User: How does a small protein grip a surface that mixes many acidic side chains with a few greasy ones? The target is a DUF982 domain-containing protein from the Rhizobium/Agrobacterium group, and the binder is a 75-residue minibinder.

Target: MTVNLIINGLFDEPIYAGSGRYLVEEIGSVDEALGYMETRAFDENDLIANVTCKALSKCLEGQLPVSAARETFYRMLKKKGLLVEPRTALNDGEFSERDVA

Starting binder: SIERLARAVVERVAEEQAERFKKRPGTTRLLAYVRDASGRELVFRLQFEGVLVLDEDGEPEVRVTVTVELVAVRN

Predicted complex (target, then binder):
Amino acid sequence: MTVNLIINGLFDEPIYAGSGRYLVEEIGSVDEALGYMETRAFDENDLIANVTCKALSKCLEGQLPVSAARETFYRMLKKKGLLVEPRTALNDGEFSERDVA
Amino acid sequence: SIERLARAVVERVAEEQAERFKKRPGTTRLLAYVRDASGRELVFRLQFEGVLVLDEDGEPEVRVTVTVELVAVRN
Repeated sequence: MTVNLIINGLFDEPIYAGSGRYLVEEIGSVDEALGYMETRAFDENDLIANVTCKALSKCLEGQLPVSAARETFYRMLKKKGLLVEPRTALNDGEFSERDVA
Repeated sequence: SIERLARAVVERVAEEQAERFKKRPGTTRLLAYVRDASGRELVFRLQFEGVLVLDEDGEPEVRVTVTVELVAVRN
């Protein structure tokens, strides 16, 4: 039995993705990226989203390097306008005090 | 106060996270962009941990914990 001491699925740098009007999600692993995909509820016929989910799943199965899965996820976010650059993470939406009773 | 605002943001976001964790337990990390009454721009970093456990009747239940940190303030 071989013990794998490498933490699987961790990104070398986190990715920041829009998660609502005032929320940005910090995604640091393949598992977290899959969670993001599931929550966003992309159209079932969305080819780019489907390819991305498949790449992330393949990575968890050990069939794709983490860096490749990360790149696929990054490119999907960029194409869909969901990617938040680290510098602009502070510019995405806001929660106003009017939303607090 | 900043503490009351942080609590309000956590409560709202925690409801959404609990629903997410029913499907996929784990950890999420978010930045919440908040503007207070004085016009200050606040950024909170929220870390949620959701675990699936069984309640006393043997039914699935999500338990959520949260850590909140104020990471930026702009006037």

Expert: The starting binder pairs its first strand with the target's backbone at Tyr22, Val24 and Glu26, lays a helix alongside, and meets the carboxylates with arginines. Every structure and binding effect here is a computed estimate, plausible perhaps, but never measured. Each design alters the template, the best binder so far.

User: What happens with Arg12Lys, Glu16Ala, Arg20Gln and Arg45Lys in the binder?

Expert: They bring a predicted loss. Both lysines preserve the old contacts, while Ala16 drops a faint one. On the helix, Gln20 still hydrogen-bonds to target Thr39 but cannot replace arginine's salt bridge to target Glu25, a plausible cost.

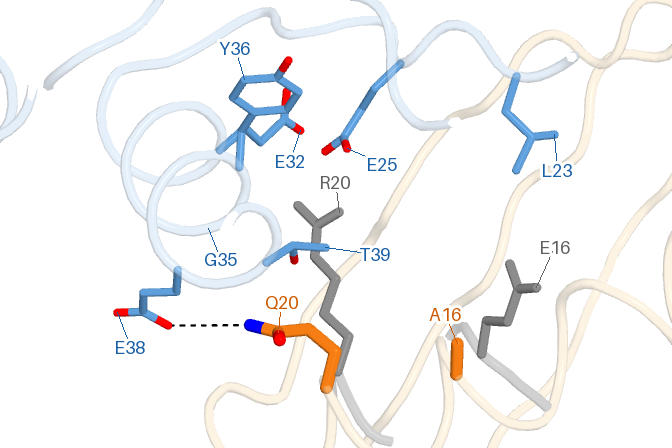
Arg20Gln and Glu16Ala near target Leu23, Glu25, Glu38 and Thr39, with old side chains gray, new ones orange and target residues blue. Each close-up shows one of several predicted models, with close polar atoms joined by dashes; a bond that most other predictions lack is treated as absent in the text.

User: And Arg12Phe with Arg24Gln?

Expert: The predicted loss is large. Phe12 leaves target Phe95. In the loop after the helix, Arg24 bridges target Asp31 and Glu38, whereas neutral Gln24 only grazes Glu38.

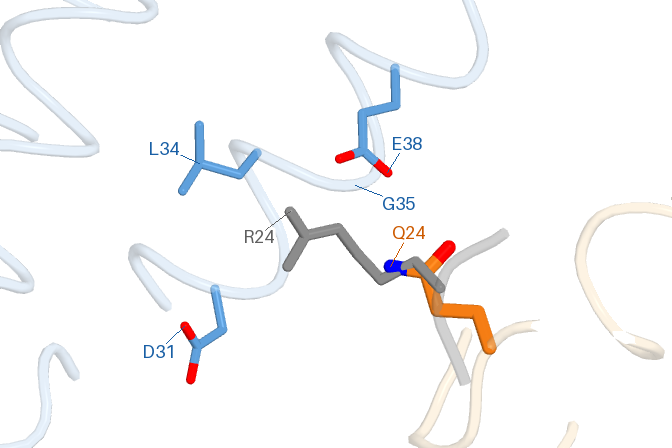
Arg24Gln beside target Asp31, Leu34, Gly35 and Glu38.

User: What about Ala8Ser and Arg20Leu?

Expert: This is a predicted loss. Ser8 rests on target Val100 as alanine does, so suspicion falls on Leu20. It touches target Thr39 but can form neither the hydrogen bond there nor the salt bridge to Glu25.

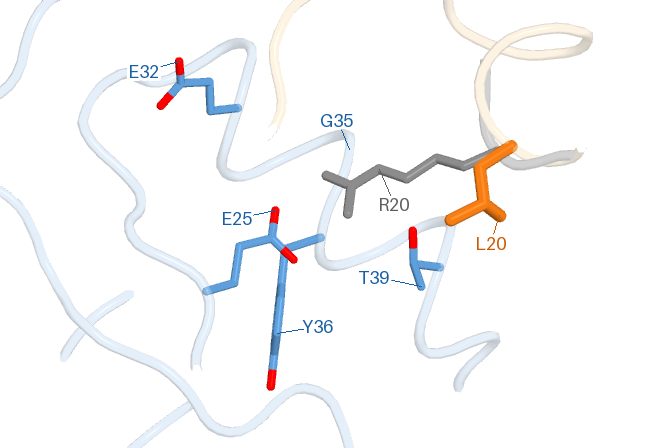
Arg20Leu near target Glu25, Gly35 and Thr39.

User: How do Ala37Tyr and Val43Met fare?

Expert: The prediction is essentially unchanged. Loop residue Tyr37 retains a backbone hydrogen bond to target Glu97 and adds contact with Arg98, while Met43 brushes target Pro86. The extra touches bring no net benefit, and the template stays.

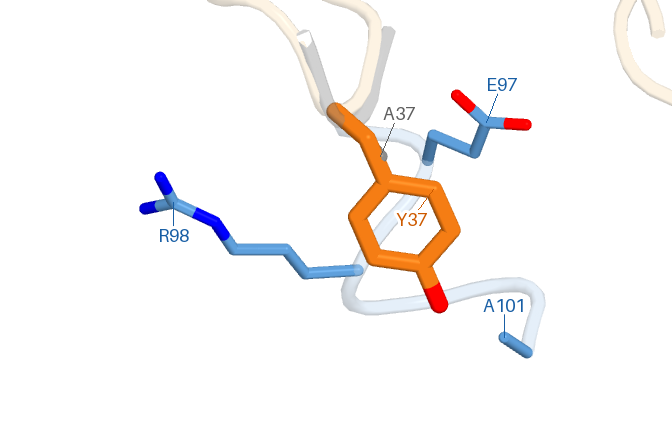
Ala37Tyr with target Glu97, Arg98 and Ala101.

User: Suppose the design has Arg20Ser and Arg24Ser.

Expert: A large predicted loss follows. The serines lie near target Thr39, but the salt bridges to Glu25, Asp31 and Glu38 all vanish. Short, neutral side chains appear poorly suited to this acidic patch.

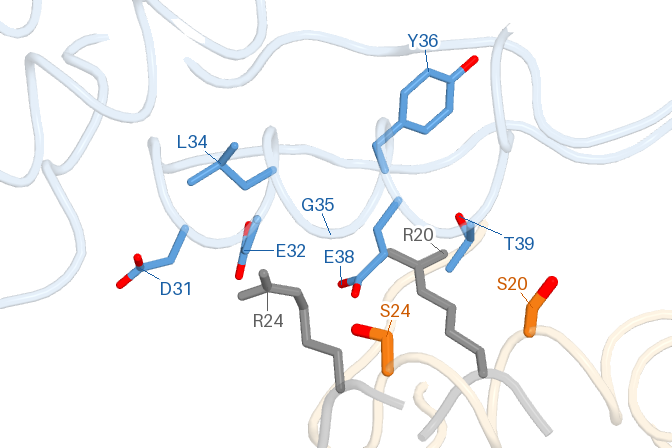
Arg20Ser and Arg24Ser facing target Asp31, Gly35, Glu38 and Thr39.

User: What of Arg24Val, Leu30Met, Arg35Lys and Val43Leu?

Expert: Together they give a predicted loss. Lys35 keeps the salt bridge to target Glu94, Met30 shifts from target Glu25 to Leu23, and Leu43 makes no lasting contact. Val24 touches target Glu38 without pairing with its charge, which may be the main cost.

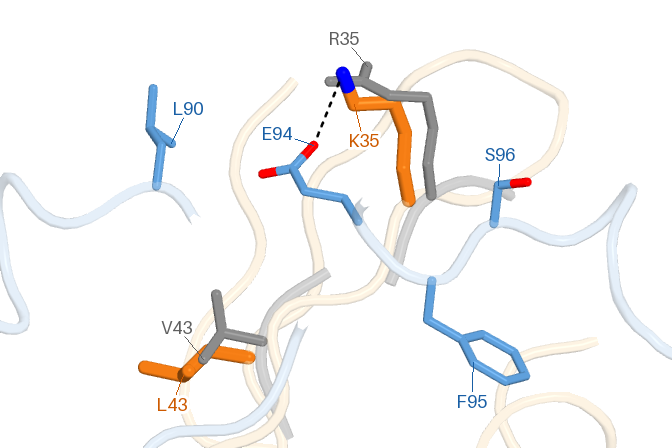
Arg35Lys and Val43Leu near target Leu90, Glu94 and Phe95.

User: And Arg12Phe with Arg29Leu?

Expert: These yield neither a predicted gain nor a loss. Phe12 now lies against target Tyr22 and Phe95. Leu29 gives up salt bridges to target Glu26 and Glu32 but retains the backbone pairing, so that charge seems dispensable here. Phe12 being tolerated also points to Gln24 in the earlier pairing.

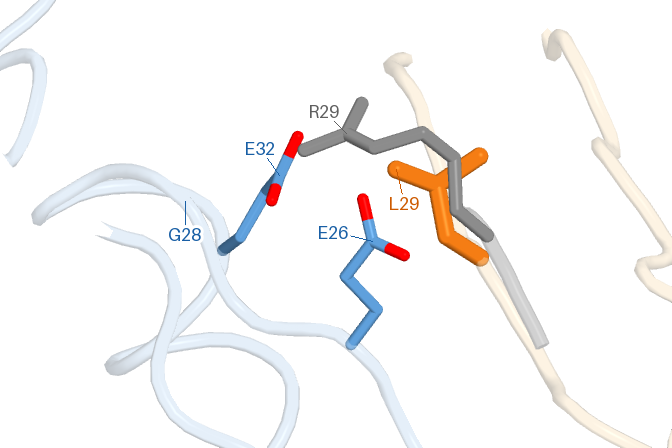
Arg29Leu beside target Glu26, Gly28 and Glu32.

User: What do Gln17Tyr and Val71Ile do?

Expert: They produce a predicted gain and become the template. On the helix, Gln17 has no lasting contact, but Tyr17 reaches target Thr39 and hydrogen-bonds to Ser19. Binder Arg20 and Arg24 also settle against the target helix around Gly35. Ile71 stays clear of the target, making tyrosine the likelier contributor.

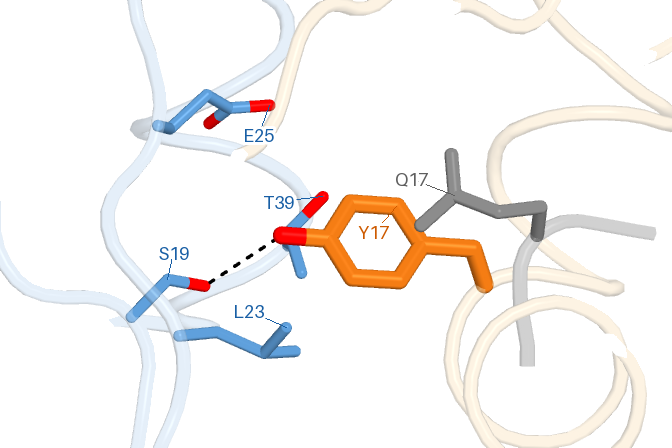
Gln17Tyr among target Ser19, Leu23, Glu25 and Thr39.

User: How about Leu31Phe and Arg74Gln?

Expert: The result is a predicted gain, and both are carried forward. On the first strand, Phe31 keeps leucine's contact with target Tyr16 and its backbone bond to Val24. Gln74 only skims target Leu90. An aromatic ring may fit Tyr16 better, though the contacts alone don't explain the improvement.

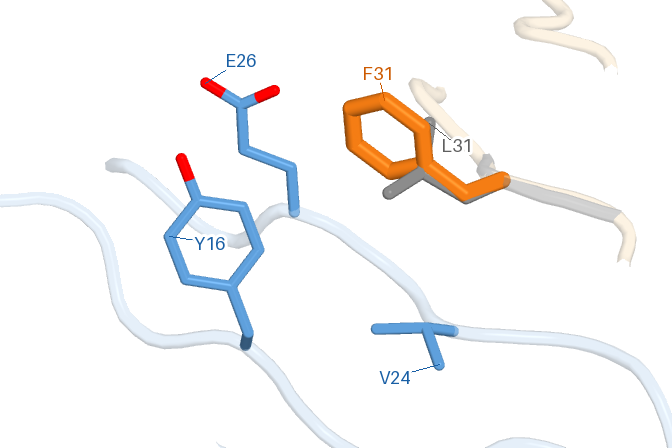
Leu31Phe near target Tyr16, Val24 and Glu26, with the old binder laid onto the new pose.

User: What follows from Val13Thr and Phe31Leu?

Expert: A predicted loss. Thr13 trades nonpolar contact with target Tyr22 for a hydrogen bond, while Leu31 keeps phenylalanine's partners. Either a polar group in a greasy spot or the missing ring could be responsible.

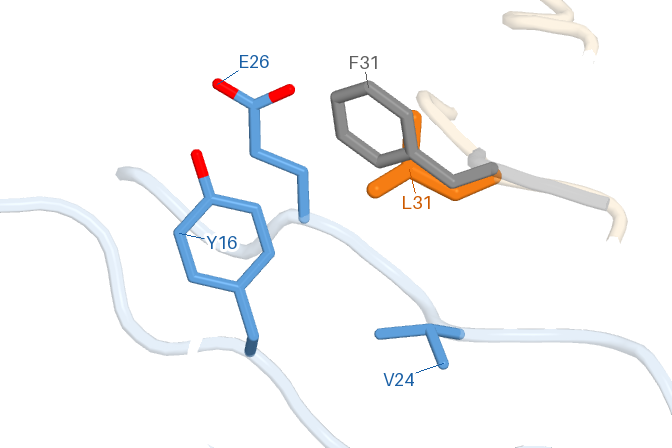
Phe31Leu beside target Tyr16, Val24 and Glu26.

User: And Ala8Glu, Val66Pro, Glu69Arg and Gln74Arg?

Expert: This set earns a predicted gain and becomes the template. The binder shifts, and Arg74 on its third strand forms a salt bridge with target Asp92. Arg69 grazes target Glu97, Glu8 leaves target Val100, and Pro66 makes no contact. More positive charge on this strand may suit the target's acidic tail, but no single change can be credited.

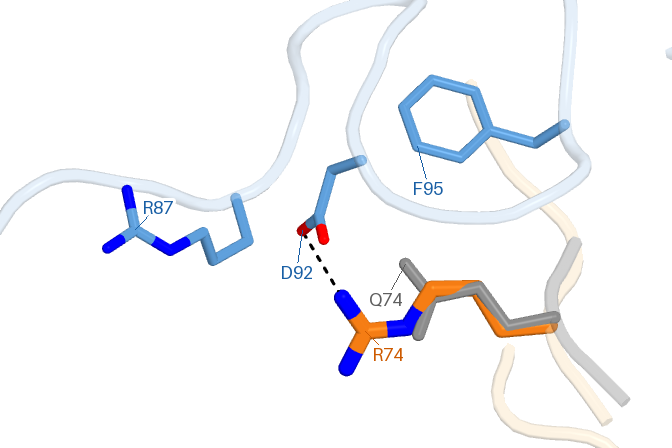
Gln74Arg near target Arg87, Asp92 and Phe95, with the old binder laid onto the new pose.

User: What about Tyr17Ser, Thr27Arg, Arg29Tyr and Arg74Asn?

Expert: They cause a large predicted loss. Ser17 lacks tyrosine's reach to target Ser19, Glu25 and Thr39. Tyr29 loses the salt bridges to target Glu26 and Glu32, and Asn74 the one to Asp92. Arg27, like threonine, only brushes target Glu32, offering little in return.

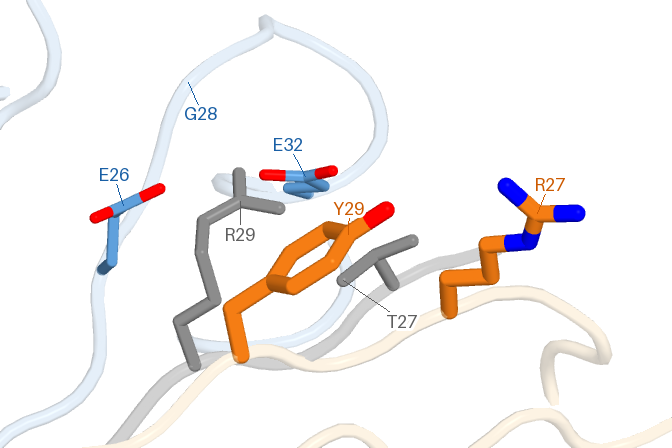
Arg29Tyr and Thr27Arg near target Glu26, Gly28 and Glu32.

User: Suppose it has Arg24His, Arg45Tyr, Val73Met and Arg74Ile.

Expert: The prediction holds about level, so the template stays. His24 forms no salt bridges but lies against target Leu34, Gly35 and Glu38. Tyr45 replaces a salt bridge to target Glu26 with a hydrogen bond, Ile74 leaves target Asp92 for Arg87, and Met73 loses faint contacts. Binder Tyr17 also packs more extensively, so close fit may offset the lost charges.

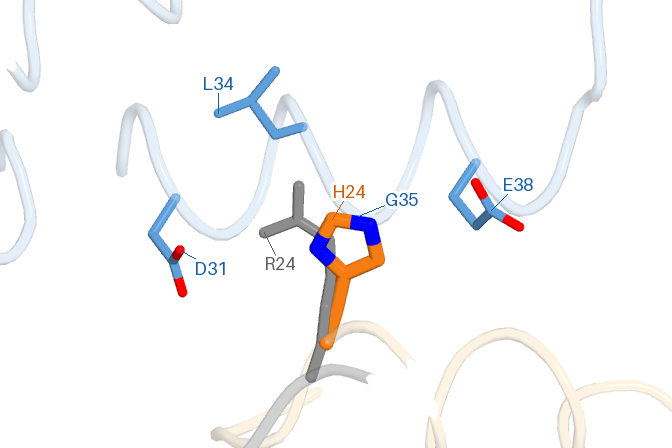
Arg24His beside target Asp31, Leu34, Gly35 and Glu38.

User: And Arg24Trp with Leu30Ala?

Expert: The predicted loss is large, and the binder has no reliable placement. Tryptophan may be too bulky for arginine's spot against target Leu34 and Gly35, or alanine too small to replace leucine against target Leu23 and Glu25. Both ideas are conjecture.

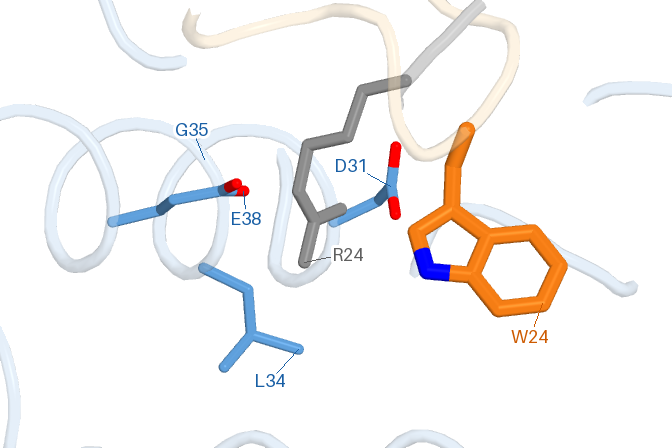
Arg24Trp near target Asp31, Leu34, Gly35 and Glu38, with the variant laid onto the template's pose.

User: How do Arg24Glu and Thr28Ala fare?

Expert: They come out as a predicted loss. Ala28 skims target Glu25 as threonine does. Glu24 loses all of arginine's contacts, probably repelled by target Asp31 and Glu38, and the salt bridge from binder Arg29 to target Glu26 disappears too.

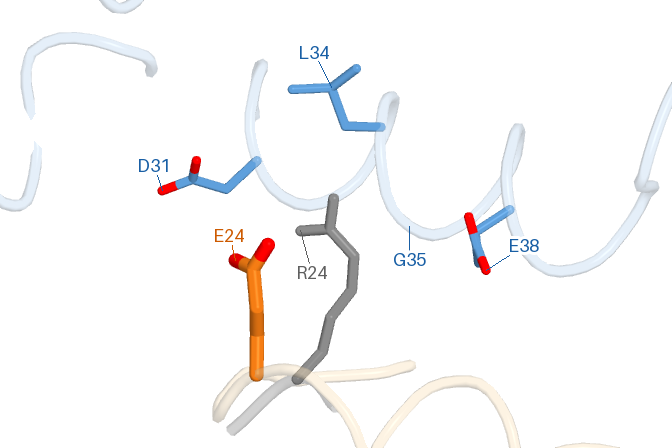
Arg24Glu facing target Asp31, Leu34, Gly35 and Glu38.

User: What of Val9Ala, Tyr17Phe, Phe31Leu and Ile71Val?

Expert: The outcome is a predicted loss, with the binder shifting. Phe17 still touches target Thr39 but lacks the hydroxyl that bonds to Ser19 and Glu25. Leu31 moves from target Tyr16 and Pro86 to Ala89 and Leu90, Val71 meets target Glu97, and position 9 remains out of contact. The hydroxyl at 17 and ring at 31 are plausible, unseparated causes.

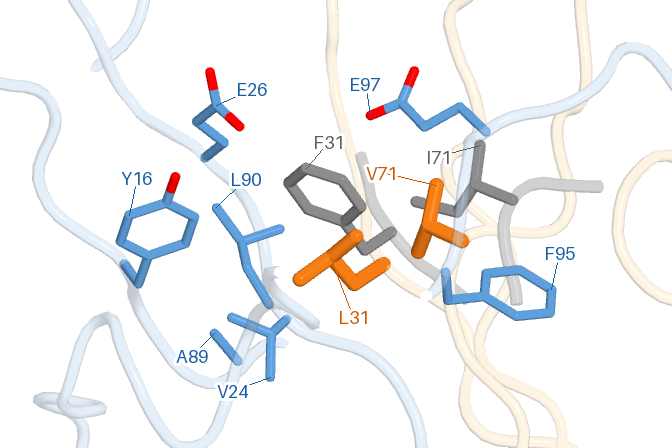
Phe31Leu and Ile71Val with target Tyr16, Ala89, Leu90 and Glu97.

User: And Glu16Trp, Lys23Ala, Thr28Val and Arg69Leu?

Expert: These amount to a predicted loss. Glu16 hydrogen-bonds to target Tyr22, whereas Trp16 only brushes nearby residues in a shifted pose. Ala23 and Leu69 drop light contacts with target Glu38 and Glu97. Val28 rests on target Glu25, apparently too little to compensate.

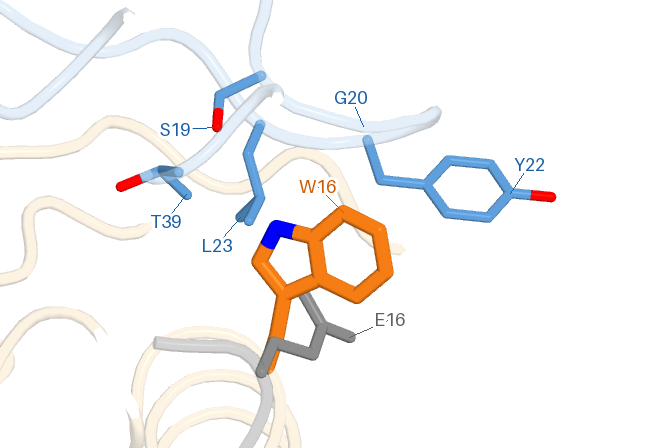
Glu16Trp near target Ser19, Gly20, Tyr22, Leu23 and Thr39.

User: What happens with Arg24Phe and Ala32Ile?

Expert: A large predicted loss results, with no dependable pose. Phenylalanine cannot supply arginine's salt bridges, and isoleucine may crowd target Tyr22, which Ala32 touches from the paired strand. Without a trustworthy structure, neither explanation can be checked.

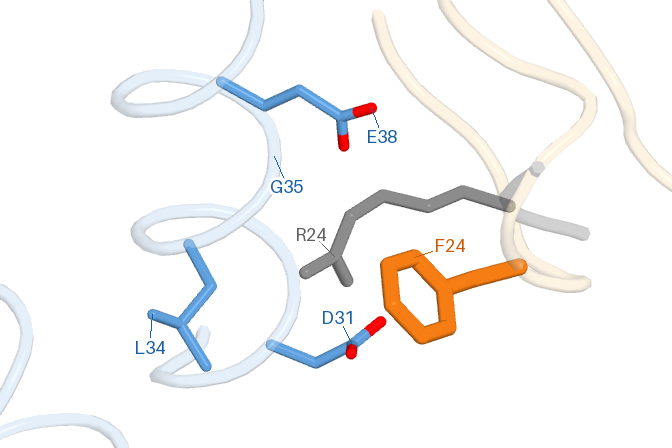
Arg24Phe near target Asp31, Leu34, Gly35 and Glu38, with the variant laid onto the template's pose.

User: What about Arg12Ser, Glu19Arg, Arg20Lys and Asn75His?

Expert: They lead to a large predicted loss. Ser12 leaves target Tyr22, Arg19 loses a faint touch on target Glu38, and position 75 stays out of contact. Lys20 keeps the charge yet loses target Glu25, Gly35 and Thr39, suggesting that arginine's branched, hydrogen-bonding tip matters. Binder Glu16 and Tyr17 lose hydrogen bonds as well.

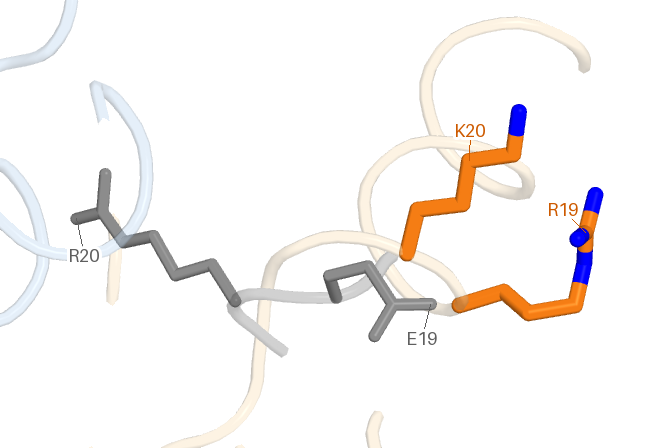
Arg20Lys and Glu19Arg, with the old binder laid onto the new pose and no target residue close enough to draw.

User: Which design is best overall?

Expert: The one carrying Ala8Glu, Gln17Tyr, Leu31Phe, Val66Pro, Glu69Arg and Val71Ile, with Arg74 restored. It shows a large predicted gain over the start and a confidently modelled interface.

Final binder: SIERLAREVVERVAEEYAERFKKRPGTTRLFAYVRDASGRELVFRLQFEGVLVLDEDGEPEVRVTPTVRLIAVRN

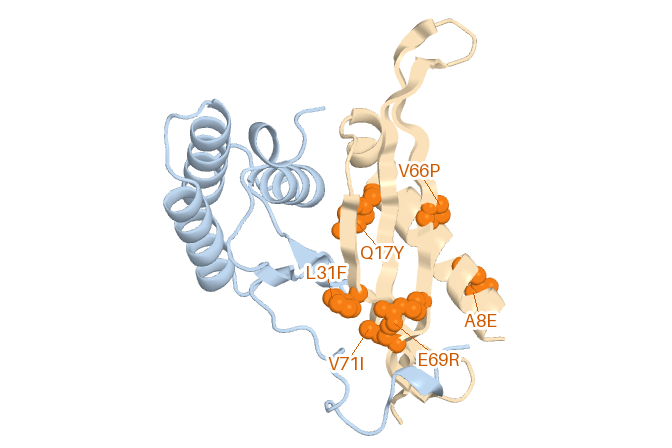
The final complex, with the target pale blue, the binder pale orange and side chains that differ from the start as orange spheres.

User: So what does this target want from a binder?

Expert: The predictions favor a strand paired with target Tyr22, Val24 and Glu26, carrying Phe31 against target Tyr16, with Leu30 and a small Ala32 beside it. On the helix, they favor nonpolar Val13 and hydrogen-bonding Glu16 at target Tyr22, Tyr17 reaching target Ser19 and Glu25, and Arg20 linking target Glu25, Gly35 and Thr39. Position 24 suits arginine, facing target Asp31 and Glu38, though histidine is tolerated in one combination. The salt bridges from binder positions 29, 45 and 74 look more replaceable.

The predictions disfavor replacing Arg20, stripping the ring or hydroxyl from Tyr17, and putting an acid, a small side chain, glutamine, phenylalanine or tryptophan at 24. Since the changes all come in groups, these preferences remain inferences.